Design review of a minibinder against peptidase M20 protein C757.05c

The binder covered a helix and neighboring loops on peptidase M20 domain-containing protein C757.05c from Schizosaccharomyces pombe. This surface was largely acidic, with a small nonpolar patch and two lysines along one edge. The structures and outcomes described here were computed, so they are plausible predictions that no measurement has verified.

Target sequence: GPLNFGYLSWGQHSILEQDSVQLISHQSLLPAGDNLISLHKSLVEIESLGGNEVNVSDFLKSYLESKGLTVELQRVSSNPTVRDNVYAYLGSQRNTKVVLTSHIDTVNPFLPYYIEGDKIHGRGSCDAKSSVAAQIFAMLELMSEGKVQEGDLSLLFVVGEEIDGIGMKTVANKLNADWEVAIFGEPTENKLGVGHKGNFRFDVYAHGKACHSGYPQEGFSAIEFLLRQCVKLMDTDLPKSKLLGPSTINIGTIEGGAAANILAAEAKAEVFIRVAEDIETIRDIAEDLFDTEHSEIKVIQYSPPQYLDYDIPGMDTVVLAYATDIPYLSDRKMKIYLFGPGSIREAHGPNEYVTFSQLFEGLNGYKRMVMYNLR

Starting binder sequence: DKVEIEVTYNGRTYEYYFETPEKAIRFIKYLLRRIAKRGAKEVTITVTSEDPEELERLAEEIKEALEKLGYKSVEITVEGNKVTITAKE

Predicted starting complex, target first:
Amino acid sequence: GPLNFGYLSWGQHSILEQDSVQLISHQSLLPAGDNLISLHKSLVEIESLGGNEVNVSDFLKSYLESKGLTVELQRVSSNPTVRDNVYAYLGSQRNTKVVLTSHIDTVNPFLPYYIEGDKIHGRGSCDAKSSVAAQIFAMLELMSEGKVQEGDLSLLFVVGEEIDGIGMKTVANKLNADWEVAIFGEPTENKLGVGHKGNFRFDVYAHGKACHSGYPQEGFSAIEFLLRQCVKLMDTDLPKSKLLGPSTINIGTIEGGAAANILAAEAKAEVFIRVAEDIETIRDIAEDLFDTEHSEIKVIQYSPPQYLDYDIPGMDTVVLAYATDIPYLSDRKMKIYLFGPGSIREAHGPNEYVTFSQLFEGLNGYKRMVMYNLR
Amino acid sequence: DKVEIEVTYNGRTYEYYFETPEKAIRFIKYLLRRIAKRGAKEVTITVTSEDPEELERLAEEIKEALEKLGYKSVEITVEGNKVTITAKE
């Protein structure tokens, strides 16, 4: 295999006493060995669009077992495809003080792996295979340094975060493992997330009675009703959070009607509220406006805002506008952190990337967070 | 003037932040109606404001709203820039 290289020098009988082992070669476009960059490359090159995660789960099982970890695959579903979460730990102690966790699915579409300058491109290179790779190497390095032992630390990698959340939901309901601290990986620019807003998504279906527009008294316009109710929603003062900022309302789509000379019998809107505080009351407001004789709501997504732990000295913090799988574990009595390489601004786009420095800083950040919480 | 409000009922505490007292009172009146409809026997509201006149006015409006909702024991405690209103049915 490749010789150790990198930051260390070697010299016989030098007055430099550093017994340094360094390692990474930029011929790394081909795997030269087993290191953070080669693991990240392997993960990104395995397509794992939401719903099609099995190949990355199988890779992780084999990889982690080769490192001496006990690995459980947790079946989430078999239809239309096998989808397995991956849970890994030392020895036989399934309950650990700390768990490092991230998701292994990516958004559409697949983007190929390539390196350009200091950037590593590919679908999932940032969100969230950067966190997956960094978390794995944090554990492996701490093991090799003798700083973690059985019962201290585990790894949990879940499917479906970007589409349905079913991976973490299945963990919450059926994995039956206990942790005191969970460290979730998402792109936070290697800063501690202090919290994130919740998501309240719903569709509104308005119903009217069609008639010739010249005789509107003979009918009821679904479009007019829906427009008026949407304006009332947009004019509602929703609460703000001192830490998370304002709740926001987006009427993402609106449609209806058959023709200009006919009152609309049907209309639909898709609404997305980013929730800063009190999702239950916000839902009550939406139901007051839309769950009526003339319309109904279909709830698509309903997850409360999250407030997180950020008590690690010397680490910068950030407020996050996006939601995570964290709410599925929020009822447990444990500390919850959010931290990971790269920026969400690039993560779901056509030019997704993470930089080499962000990956290594992320690795060091995870090691620091684990050691802080092990005391 | 910014207003911070904390509301506790049915074993849960909610924290809110508003840019103006007008926005705060509109929301809190709606919330109190919902809390009452949900059958809460006790509600505690803590208001924090840098303006003492606003703090007094908000406390009185909240007290009046609670009394209209049928809460019979409404006590106000003042401590610095903070007012706590406790209502019991």

The 89-residue binder laid its second strand along the target loop around K240, and its first helix against target T281 and I285. All residues numbered above 200 belong to the target. Each mutant was compared with the template, meaning the best design up to that point.

Mutant 1. The swaps were K23->M and Y30->F, both in the binder helix. K23 had rested on target D237, while Y30 had covered T281 and I285 and hydrogen-bonded to D288 and the I285 backbone. With these swaps, predicted binding went down, and the template was kept. The mutant had no reliably modelled position, so contacts could not explain the loss.

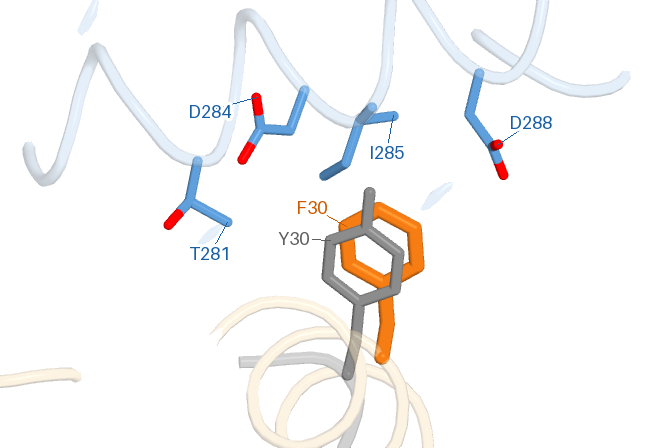
Y30->F is shown near target T281, I285 and D288, with the old side chain gray, the new one orange and target residues blue. Each close-up shows one of several predicted models, with close polar atoms joined by dashes; the text counts only contacts that most of the models share.

Mutant 2. E19->D shortened a loop residue salt-bridged to target K240, and Y30->M replaced the ring lying on T281 and I285. The change seemed to do little to predicted binding and was not carried forward. D19 kept the salt bridge, and M30 kept the packing without the tyrosine's hydrogen bonds. Those bonds were perhaps dispensable, or offset by new ones from binder Y14 and R38.

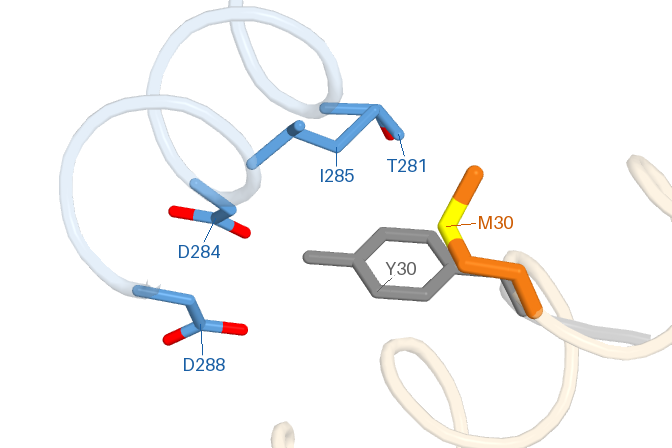
Y30->M is shown beside target T281, D284, I285 and D288.

Mutant 3. F27->W enlarged a helix residue that had touched target P239 and T281, while Y30->L removed the tyrosine contacting T281, I285 and D288. The predicted effect on binding was favorable, and this became the template. W27 kept both contacts and added L238, D278 and I285, while L30 touched only I285. The larger ring probably filled more of the space between the target's loop and helix, though neither swap was tested alone.

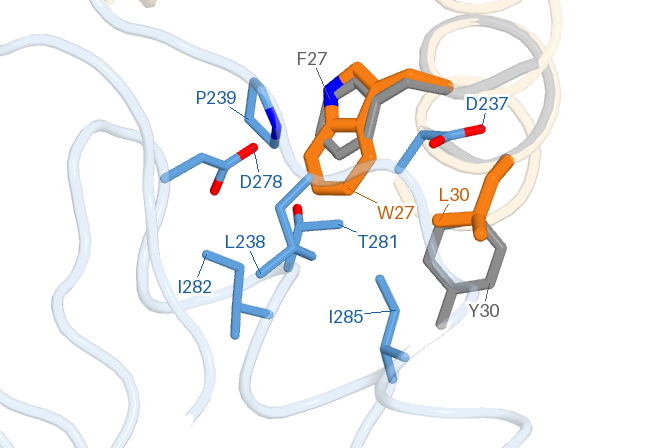
F27->W and Y30->L are shown with target L238, P239, D278, T281 and I285.

Mutant 4. W27->F shrank that broadly packed ring, L30->M replaced the leucine on target I285, and I35->L altered a helix residue with no steady contact. Computationally, this binder bound less well than the template and was set aside. M30 reached T281 and I285, but F27 touched only P239, and binder R12 and Y14 lost their links to E280. Thinner packing at position 27 was a likely cost in this combination.

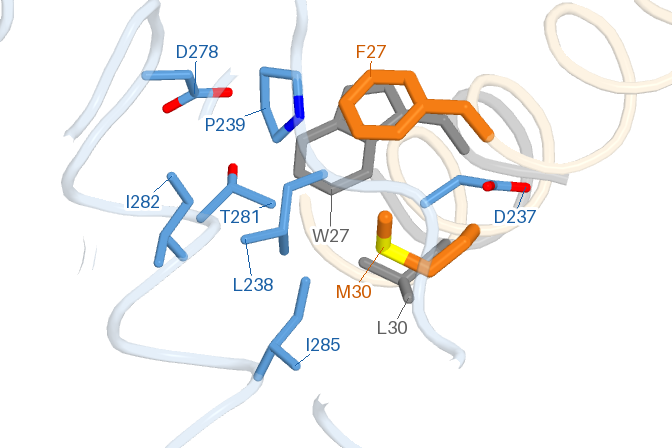
W27->F and L30->M are shown with target P239, D278, T281 and I285.

Mutant 5. W27->F and L30->M, over the nonpolar patch, were joined by Y16->W in the strand. Y16 had lain against target P239, E277 and D278, hydrogen-bonding to the last. The expected effect on affinity was strongly detrimental, and the template stood. No dependable binding arrangement emerged. Tryptophan is bulkier and lacks tyrosine's hydroxyl, which may have added to the cost of the helix swaps.

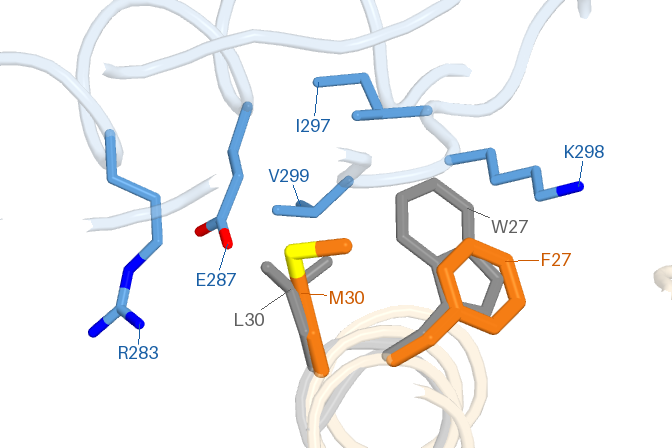
W27->F and L30->M are shown near target R283, E287 and K298, with the template laid onto the mutant's pose.

Mutant 6. W27->F and L30->F replaced the tryptophan spanning the target's loop and helix and the leucine on I285. With these swaps, predicted binding fell sharply, and neither was kept. The binder could not be placed with confidence. Both mutants with F30 had now behaved this way, suggesting that a rigid ring without a hydroxyl suited the position poorly, although each carried another swap.

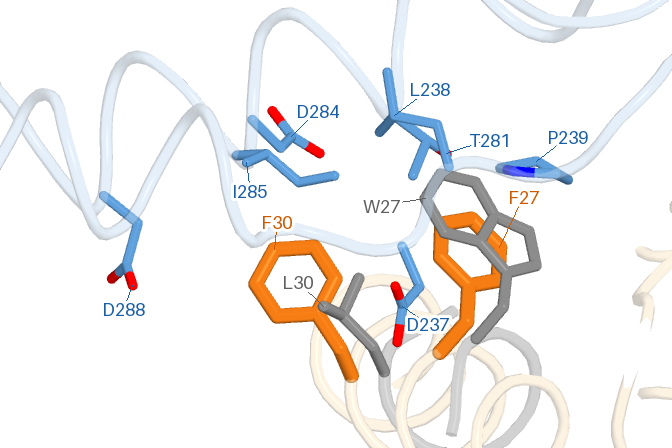
W27->F and L30->F are shown with target P239, T281, I285 and D288.

Mutant 7. K23->H changed the lysine resting on target D237, alongside W27->F and L30->M at the contacts with P239 and I285. The combination seemed to hurt predicted binding badly and was dropped. H23 still met D237, but F27 touched only P239 and M30 only T281. Neither reached I285, which may explain why the loss exceeded that of mutant 4.

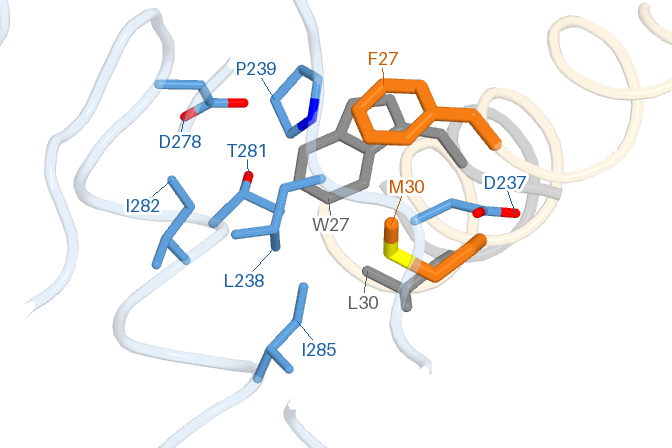
W27->F and L30->M are shown with target D237, P239, T281 and I285.

Mutant 8. The swaps were K2->E in a loop and E22->R, R26->W, W27->F and L30->I in the helix. K2 and E22 had made no steady contact, R26 had paired with target D237, and W27 and L30 had shared I285. The computed effect on binding was favorable, and all five entered the template. W26 lay on T236, I285 and L289, and I30 on T281, D284 and I285. This time F27 reached D278, T281 and I285 as well as P239. E2 formed a salt bridge with K240, binder E19 and T20 gained backbone hydrogen bonds to D237, and R22 had no steady partner. Wider nonpolar coverage plausibly let phenylalanine suffice at 27, but no single swap could be credited.

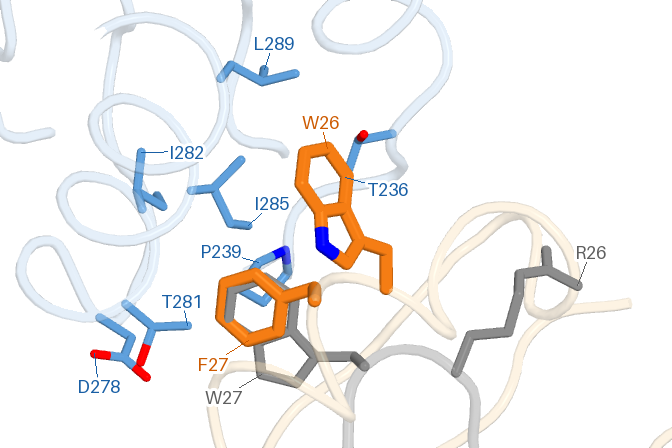
R26->W and W27->F are shown with target T236, P239, T281, I285 and L289.

Mutant 9. F18->T changed a strand residue lying on target D237, L238 and P239. In the helix, W26->L removed the ring on T236, I285 and L289, and L31->T replaced a residue that only grazed D278 and T281. Computationally, this binder bound far less well than the template, which was retained. Its position was too uncertain to read contacts from, but shrinking three hydrophobic side chains may have weakened both the interface and the binder's own packing.

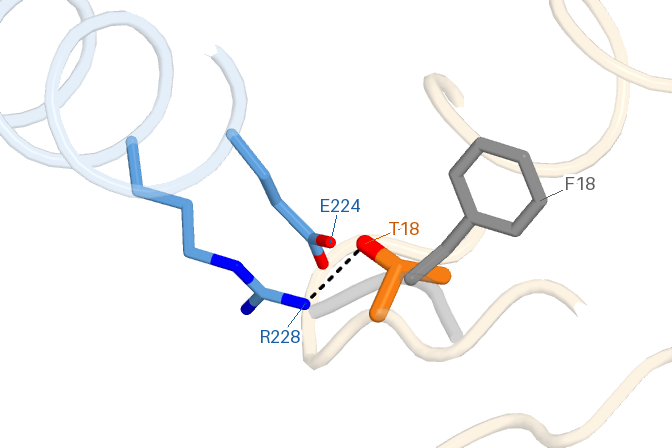
F18->T is shown near target E224 and R228, with the template laid onto the mutant's pose.

Mutant 10. E2->Y replaced the glutamate paired with target K240, and Y16->N replaced the ring that sat on P239 and hydrogen-bonded to D278. The expected effect on affinity was severely detrimental, and both were discarded. No trustworthy complex was obtained. Both replacements of Y16 had accompanied large losses, hinting that its size and hydroxyl mattered, though neither was isolated.

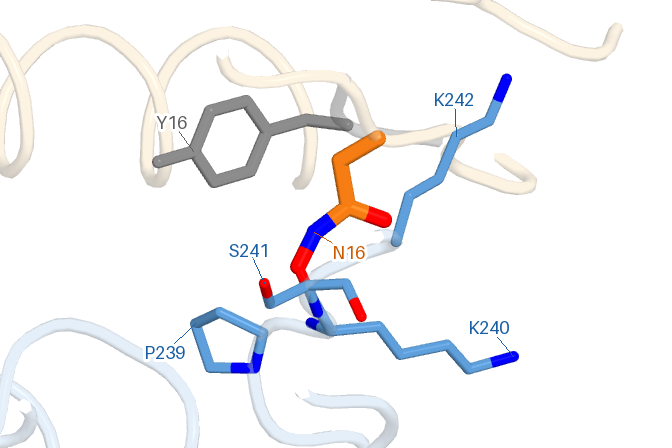
Y16->N is shown near target P239, K240 and K242, with the template laid onto the mutant's pose.

Mutant 11. R12->E and Y14->R changed strand residues that by then had no steady contact, and W26->Y changed the ring on target T236, I285 and L289. With these swaps, predicted binding rose greatly, and the mutant became the template. R14 formed salt bridges with E277 and D278, while E12 found no steady partner. Y26 preserved the packing and added a hydrogen bond to D288. A positive charge and a hydroxyl both suit acidic neighbors, so either or both could have driven the gain.

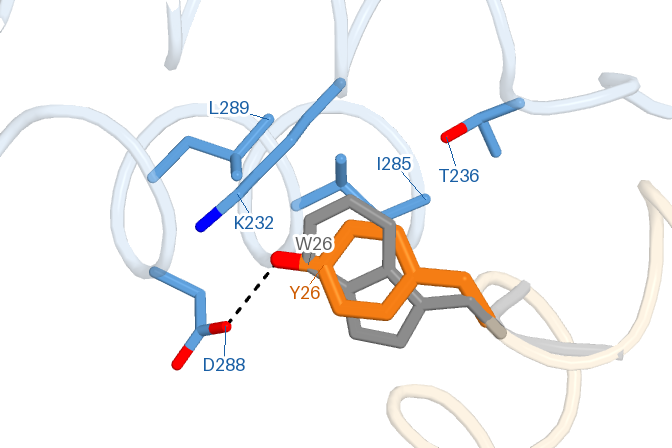
W26->Y is shown with target T236, I285, D288 and L289.

Mutant 12. F18->L and F27->T removed two rings that shared target P239, and I30->K put a charge where isoleucine had touched D284, I285 and D288. The change seemed to hurt predicted binding greatly and was not adopted. L18 kept only D237. T27 hydrogen-bonded to the D237 backbone but lost D278 and T281, while K30 formed a salt bridge with D288. The new polar contacts apparently could not repay the lost aromatic packing.

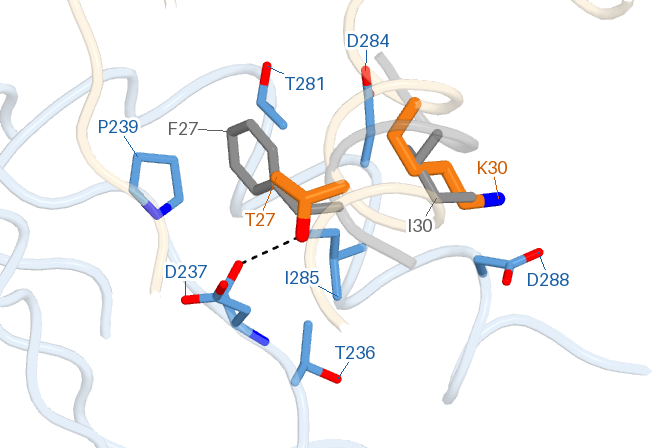
F27->T and I30->K are shown with target D237, P239, I285 and D288.

Mutant 13. The lone swap E2->V replaced the loop glutamate paired with target K240. Its predicted effect on binding was essentially null, and E2 stayed. V2 only brushed K240, while binder E19 gained packing against that lysine. The salt bridge thus appeared dispensable, which pointed further toward Y16->N as the problem in mutant 10.

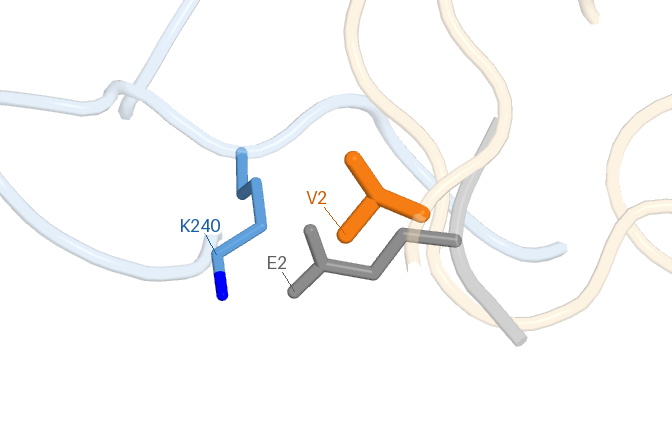
E2->V is shown beside target K240.

Mutant 14. E15->T in the strand and K37->R in the helix changed residues without steady contacts, and A24->S changed one that skimmed target D237. Computationally, this binder bound comparably to the template, which was left unchanged. S24 still only skimmed D237, and T15 and R37 found no steady partners, probably because these positions lay at the margins of the interface.

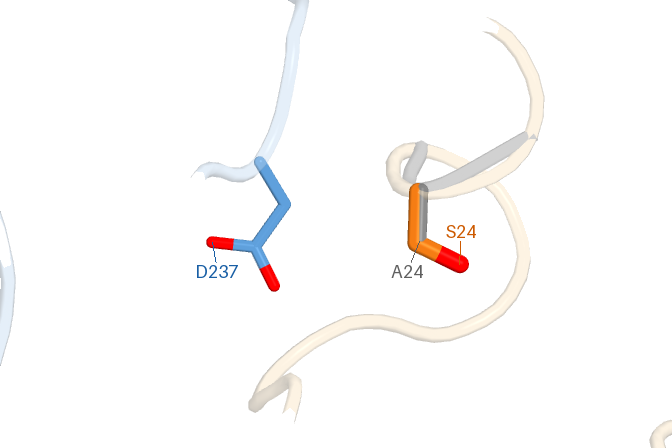
A24->S is shown beside target D237.

The best design was mutant 11, which had a confidently modelled interface and was predicted to bind far better than the starting binder. Its net swaps were K2->E, R12->E, Y14->R, E22->R, R26->Y and Y30->I.

Final binder sequence: DEVEIEVTYNGETREYYFETPRKAIYFIKILLRRIAKRGAKEVTITVTSEDPEELERLAEEIKEALEKLGYKSVEITVEGNKVTITAKE

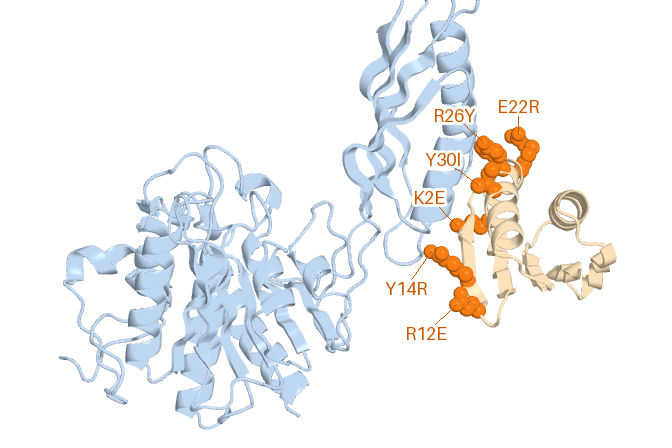
The final complex is shown with the target pale blue, the binder pale orange and the side chains that differ from the start as orange spheres.

Overall, the predictions favored a binder with an aromatic center: Y16, F18 and F27 around target P239, and Y26 over I285 and L289, with both tyrosines hydrogen-bonding to aspartates. Position 30 did best as leucine beside W27, or as isoleucine beside F27 and an aromatic residue at 26. Around this center, the favored design set R14, R33, R34 and R38 against the target's acidic residues, and held the D237 to K240 loop through backbone hydrogen bonds from positions 17, 19, 20 and 23. Positions 2, 15, 24 and 37 tolerated some change. The predictions argued against replacing Y16, placing phenylalanine at 30, or trading the central rings for smaller or polar side chains, although each of these warnings came from mutants with more than one swap.